# A helical minibinder against a bacterial DUF1579 protein

The target was a bacterial protein containing a DUF1579 domain, and the binder a 65-residue minibinder.

Target sequence: MADDGGTGARAHGRTPEPHPDLKGLDRLVGTWEVSGEARGRVTFEWMEGGFFLTQRVHLEHEGQEIKGVEIIGHEKPFGAEPSEEIRSRFYASTGDTLDYVYEMEGDALTIWAGGKGSPAYYRGTFGADGDTLTGAWHYPGGGGYETTSTRVG

Starting binder: NLAEYFYRAFESLLEELGLDPETDEEVRELFEKYSEKAKKVKSSFAFQFLLYEYYRELKRIKRRR

Here is the predicted structure of the unmutated complex.
Amino acid sequence: MADDGGTGARAHGRTPEPHPDLKGLDRLVGTWEVSGEARGRVTFEWMEGGFFLTQRVHLEHEGQEIKGVEIIGHEKPFGAEPSEEIRSRFYASTGDTLDYVYEMEGDALTIWAGGKGSPAYYRGTFGADGDTLTGAWHYPGGGGYETTSTRVG
Amino acid sequence: NLAEYFYRAFESLLEELGLDPETDEEVRELFEKYSEKAKKVKSSFAFQFLLYEYYRELKRIKRRR
Repeated sequence: MADDGGTGARAHGRTPEPHPDLKGLDRLVGTWEVSGEARGRVTFEWMEGGFFLTQRVHLEHEGQEIKGVEIIGHEKPFGAEPSEEIRSRFYASTGDTLDYVYEMEGDALTIWAGGKGSPAYYRGTFGADGDTLTGAWHYPGGGGYETTSTRVG
Repeated sequence: NLAEYFYRAFESLLEELGLDPETDEEVRELFEKYSEKAKKVKSSFAFQFLLYEYYRELKRIKRRR
């Protein structure tokens, strides 16, 4: 019984390590200036242990300020297996708590509002140097908004 | 601007799922409920989640049909 064939089994008290699919999120680490239809700054950094990425958000879109903190990772209830999806919760300065699912495929980042397959989702693509992320939120009926994020730190 | 966008999104979801508020009372009532909620939306993330919740409710109706 082994989850990767070369290390111990999950059910026998092994010291867990962060799931390999989180490595793609390393590309987000840093401080980004956001421009386009939303403007402001966001900062991503790993929490100690490497299991959760935090995003601190200070943006404006259509005259509305968006501020808060998001925690991104595999959710693991005590004594259970981690979720298969990379999940997050955004804690907004308005008091709202909002759930998302993150997916990385190659240079593409997808963020589903609420759950995978949501009709509202973000899709962005990292530039060749890894210091730009160009993308948009997409809504049914052809709506949404576009942003470009540029790493500044 | 968000409210107008919400109506377009509603129609797109109804079409995708094959649901018709003119012939299905539950679908019509849900449309009216979410239309009222959409008028109160003040931010893009509130809009995103209202769309997600509407979609989930439509999917529940669809499964019962």

The site combined strand residues, including the target's I66, F90, L98, Y100 and Y139, with loops around P119 and P140. The binder met it through helices 1 and 3. All structures and binding effects described here were computed, and none was measured. Each candidate was compared with its parent, the best design up to that point.

## Helix 3 and the target's strands

Candidate 1 changed F to M at position 45, Y to F at 52 and Y to I at 55, and predicted affinity fell sharply. In the parent, these residues had covered the target's I66, F90 and L98, its G114 loop, and P119, respectively. The candidate could not be placed reliably, leaving the cause unresolved.

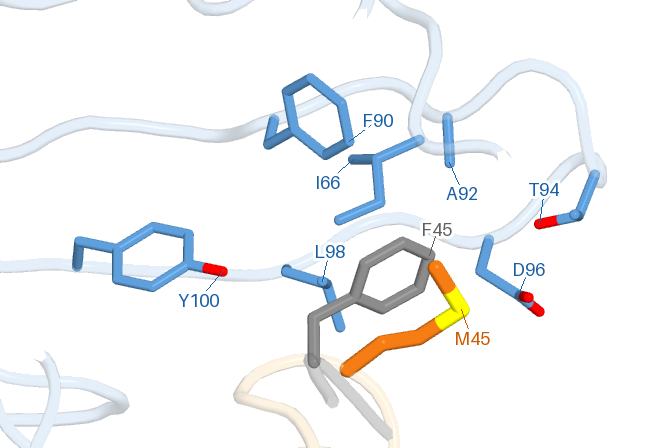
F to M at binder position 45 near target I66, F90 and L98, with the old side chain gray, the new one orange and target residues blue. Here and below, any dashes link polar atoms that lie close in one sampled model; the text goes by what most predictions agree on, which may be fewer bonds.

Candidate 2 changed N to D at position 1, Y to E at 5, L to I at 13 and F to M at 49. It came out ahead in the prediction and became the parent. M49 kept the target's L98, Y100, A113 and G114 but let go of D99, while E5 retained a hydrogen bond to the target's G144 backbone. Flexible methionine may have suited that largely nonpolar patch, though no change was isolated.

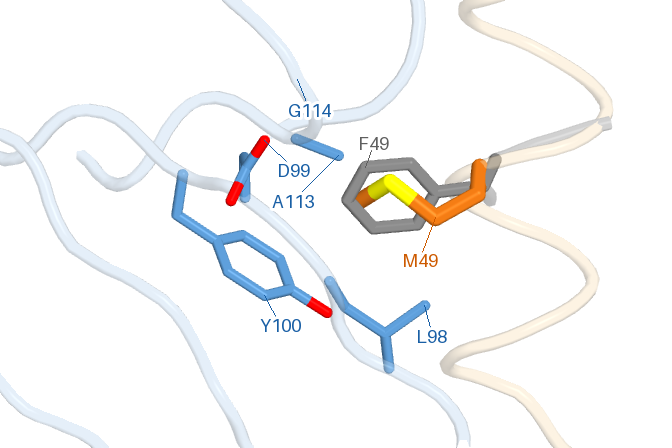
F to M at position 49, with target L98, D99, Y100, A113 and G114.

Candidate 3, with E to D at position 5, F to E at 47 and Y to H at 55, was far inferior by the score. The shorter D5 lost the bond to target G144. E47 and H55 still touched the target's Y139 and P119, but more polar side chains probably made poorer partners for those rings.

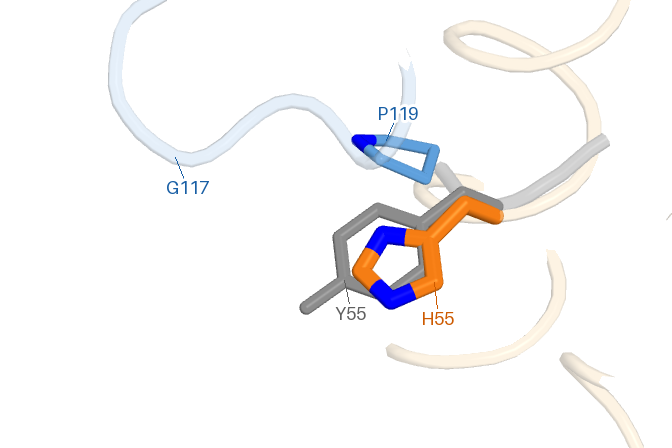
Y to H at position 55, beside target G117 and P119.

## Around the target's Y139 and prolines

Candidate 4 changed S to N at position 43 and L to I at 51. Predicted affinity rose, and both changes were carried forward. L51 had touched only the target's Y139, whereas branched I51 also reached P119, A120 and P140, apparently filling the space between the loops. N43 gained contact with target I66, so either change could have helped.

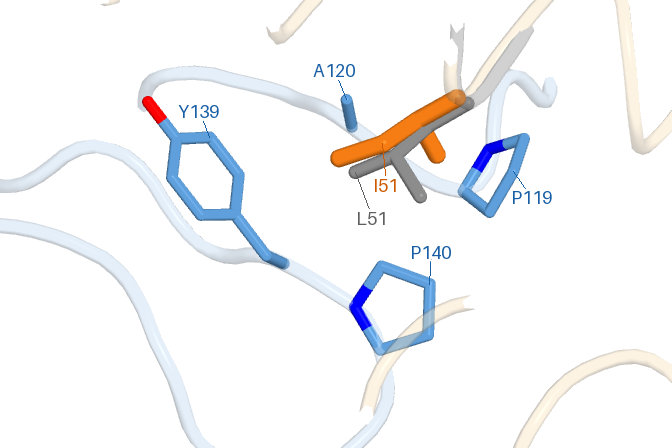
L to I at position 51, among target P119, A120, Y139 and P140.

Candidate 5 changed I to K at position 13, S to E at 44, M to H at 49 and Y to K at 52, and came out far behind in the prediction. No dependable binding arrangement emerged. Placing charges where the parent had met the target's P140, H61 and G114 loop was plausibly costly.

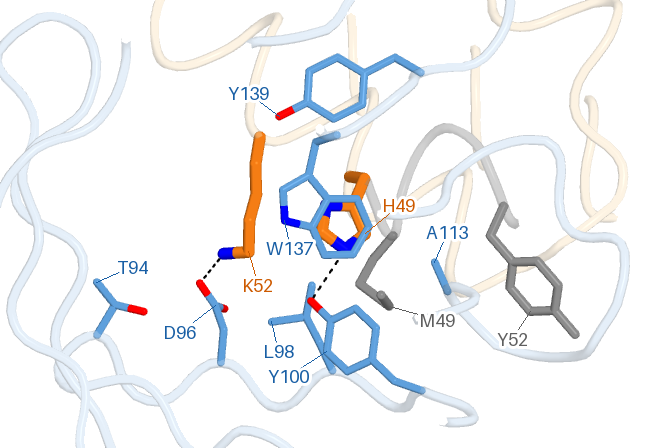
M to H at position 49 and Y to K at 52, with target L98, Y100, A113 and Y139.

With A to P at position 9, F to W at 47 and Q to A at 48, candidate 6 left predicted affinity about level, and the parent stayed. P9 and W47 kept their contacts with target P140 and Y139. A48 gave up glutamine's hydrogen bonds to target Y100 and Y139, so those were either dispensable or offset by new packing elsewhere.

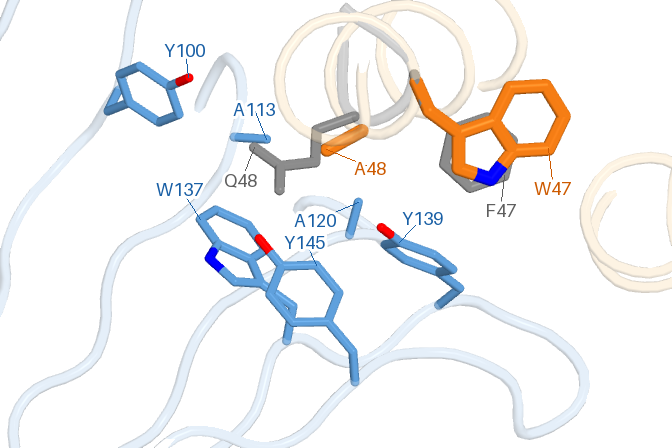
Q to A at position 48 and F to W at 47, near target Y100, W137 and Y139.

Candidate 7 changed I to T at position 13, F to L at 45 and I to K at 51. Predicted affinity dropped steeply, and the model gave no trustworthy placement. The lysine would have put a charge between the target's prolines, but the other changes also reduced nonpolar surface.

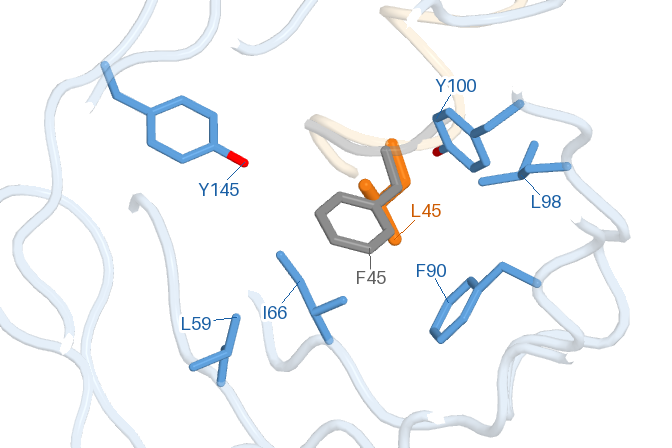
F to L at position 45, near target I66, F90 and L98.

Candidate 8 changed I to L at position 13, A to L at 46 and F to L at 47. It was superior by the score and became the parent. The restored L13 touched the target's P119 as well as P140, L46 reached target D96, and L47 stayed against target Y139. Broader packing and leucine's preference for helices may both have contributed.

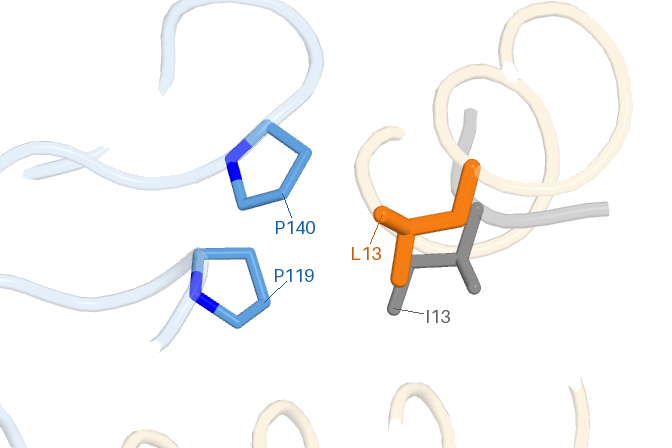
I to L at position 13, against target P119 and P140.

Candidate 9 combined L to A at position 13, S to P at 44, L to A at 46 and Y to G at 55, and fell far behind in the prediction. The shortened side chains lost their hold on the target's P119, P140 and D96. P44 still touched target H61 but could not make serine's hydrogen bond.

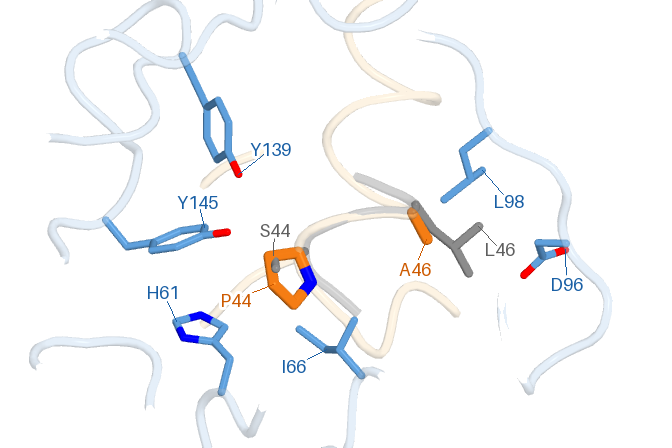
S to P at position 44 and L to A at 46, with target H61, I66, D96 and Y145.

## The middle of helix 3 and neighboring helix 1

Predicted affinity fell for candidate 10, which changed S to A at position 12, M to F at 49 and R to K at 56. A12 lost a hydrogen bond to the target's G141 backbone. F49 regained target D99, while neighboring Q48 lost its bond to target Y100. Position 56 had no stable contact in either form.

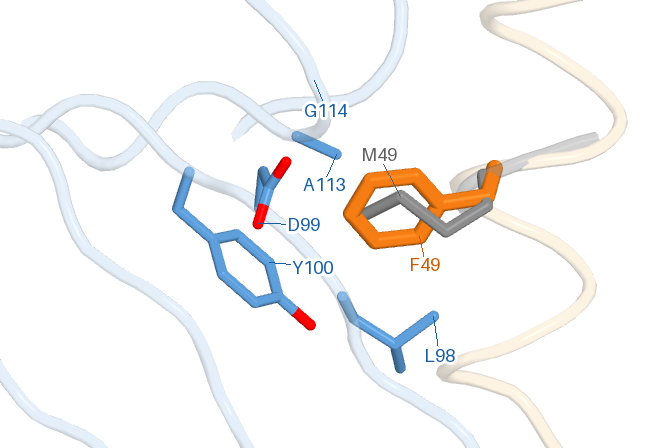
M to F at position 49, beside target L98, D99 and Y100.

Candidate 11, with L to Y at position 13 and I to M at 51, was inferior by the score. Y13 only grazed the target's P140, and M51 retained only target Y139. Helix 1 also lost its bonds to the target's G141 and G144 backbone, suggesting that shape mattered here as well as hydrophobicity.

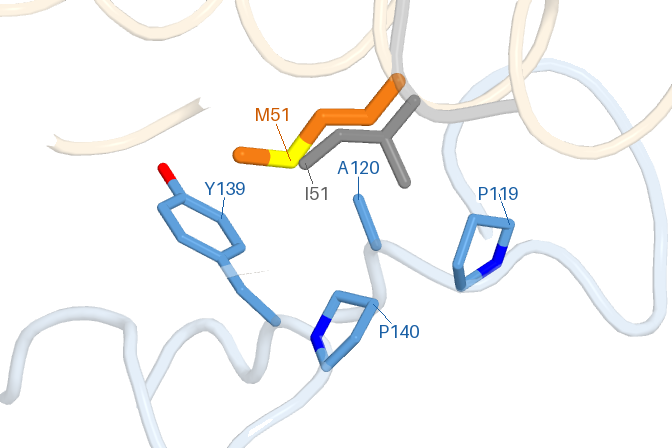
I to M at position 51, with target P119, A120, Y139 and P140.

Candidate 12 changed L to I at position 2, M to F at 49 and Y to W at 55. It finished roughly even in the prediction and was not kept. Position 2 stayed peripheral, F49 again reached target D99, and W55 covered target S118 as well as P119. Phenylalanine at 49 thus seemed tolerable in this company.

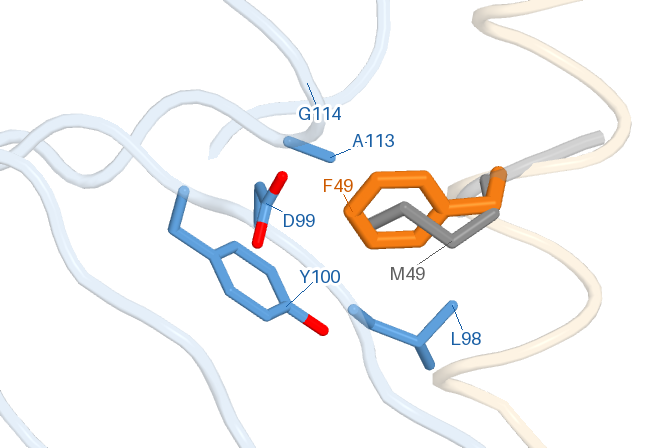
M to F at position 49, near target Y100, A113 and G114.

Changing S to A at both positions 12 and 44, in candidate 13, left predicted affinity essentially unchanged, so the parent remained. The alanines preserved packing against the target's P140, H61 and Y145 without the hydrogen bonds to G141 and H61. Those bonds appeared to add little, making A12 a doubtful explanation for candidate 10.

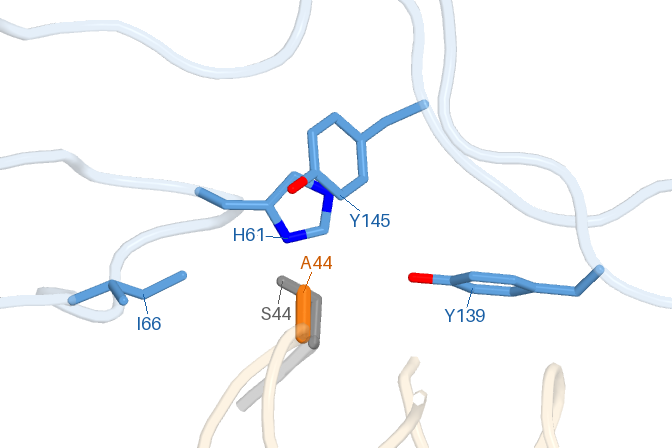
S to A at position 44, near target H61 and Y145.

## The glycine-rich loops and the rim

Candidate 14 changed F to S at position 45, M to N at 49 and Y to T at 52, and came out behind in the prediction. S45 scarcely reached the target's strands, and N49 kept only target L98. T52 formed hydrogen bonds to target S118 and the A113 backbone, but these apparently could not repay the lost packing.

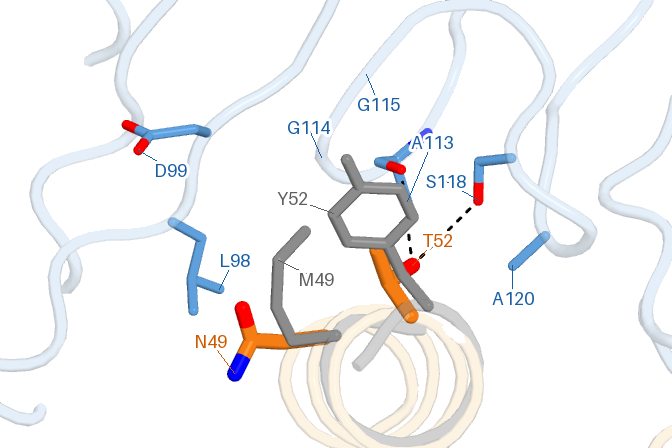
Y to T at position 52 and M to N at 49, with target L98, A113, G114 and S118.

Candidate 15 changed E to R at position 5, S to Q at 44, L to I at 46 and Y to W at 52. It was about equal by the score and was not adopted. R5 replaced a like-charge approach to target E62 with a salt bridge, Q44 bonded to target Y139, and I46 added target L98. W52 kept tyrosine's contacts. The contacts did not explain why no gain followed.

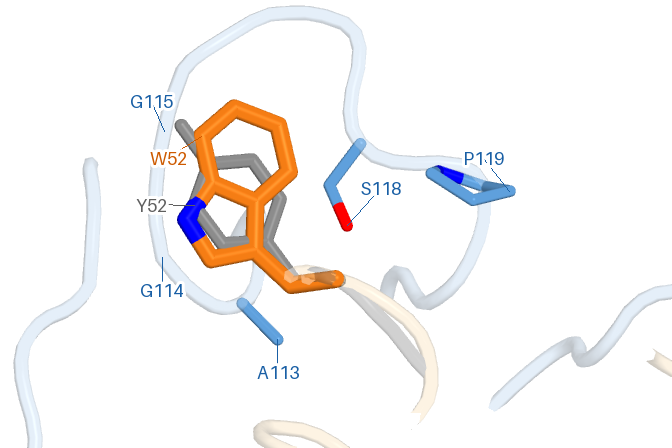
Y to W at position 52, over target A113, G114, G115 and S118.

In candidate 16, the changes were A to I at position 9, N to F at 43 and Y to F at 52, and predicted affinity declined. F52 kept the same partners, while F43 left target I66 for Q64 and T94. I9 added target Y139, but E5 and S44 lost contacts, perhaps because the added bulk shifted the binder.

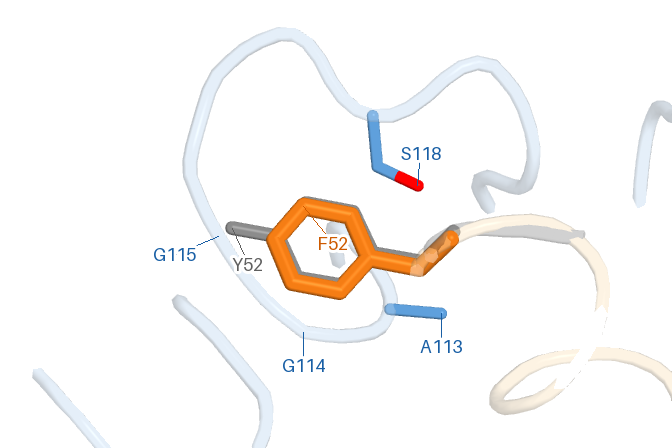
Y to F at position 52, over target A113, G114, G115 and S118.

Candidate 17 changed E to K at position 5 and I to E at 51, and predicted affinity fell heavily. K5 formed a salt bridge with target E62 but lost its bond to G144. E51 retained only target P140, and a carboxylate in that nonpolar recess was the likelier cause.

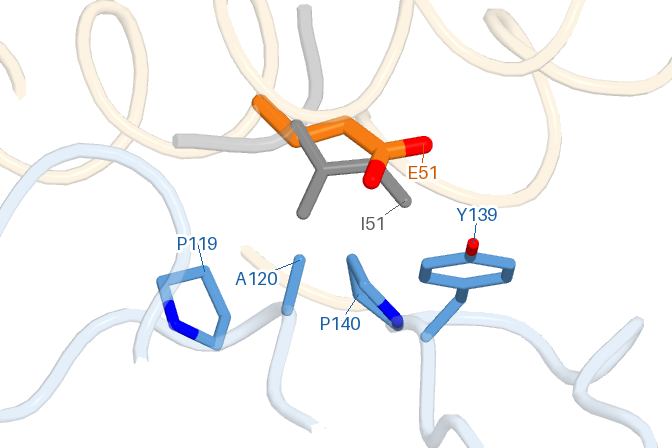
I to E at position 51, among target P119, A120, Y139 and P140.

## The interface as a whole

Candidate 8 was the best overall, far ahead of the start in the prediction and with a confidently modelled interface. It carried D1, E5, N43, L46, L47, M49 and I51, with position 13 back at leucine.

Final binder: DLAEEFYRAFESLLEELGLDPETDEEVRELFEKYSEKAKKVKNSFLLQMLIYEYYRELKRIKRRR

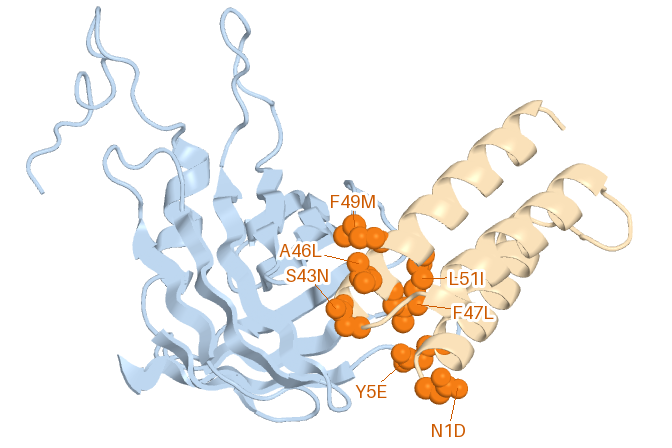
The final complex, with the target pale blue, the binder pale orange and side chains differing from the start as orange spheres.

Because changes came in groups, individual preferences remained inferences. The predictions favored a well-fitted nonpolar face: binder I51 among the target's P119, A120, Y139 and P140, L13 against the same prolines, and F45 on I66, F90 and L98. Methionine, or possibly phenylalanine, suited binder position 49, and hydrophobic residues suited 46 and 47. Tyrosine or tryptophan suited 52, over the target's G114 loop, and 55, against its P119.

The binder's hydrogen bonds from positions 12, 44 and 48 looked negotiable, and a salt bridge to target E62 brought no evident benefit. The predictions argued against charges at binder positions 13, 47, 51 and 52, and against trading the large side chains at 45, 49, 52 and 55 for small or polar ones.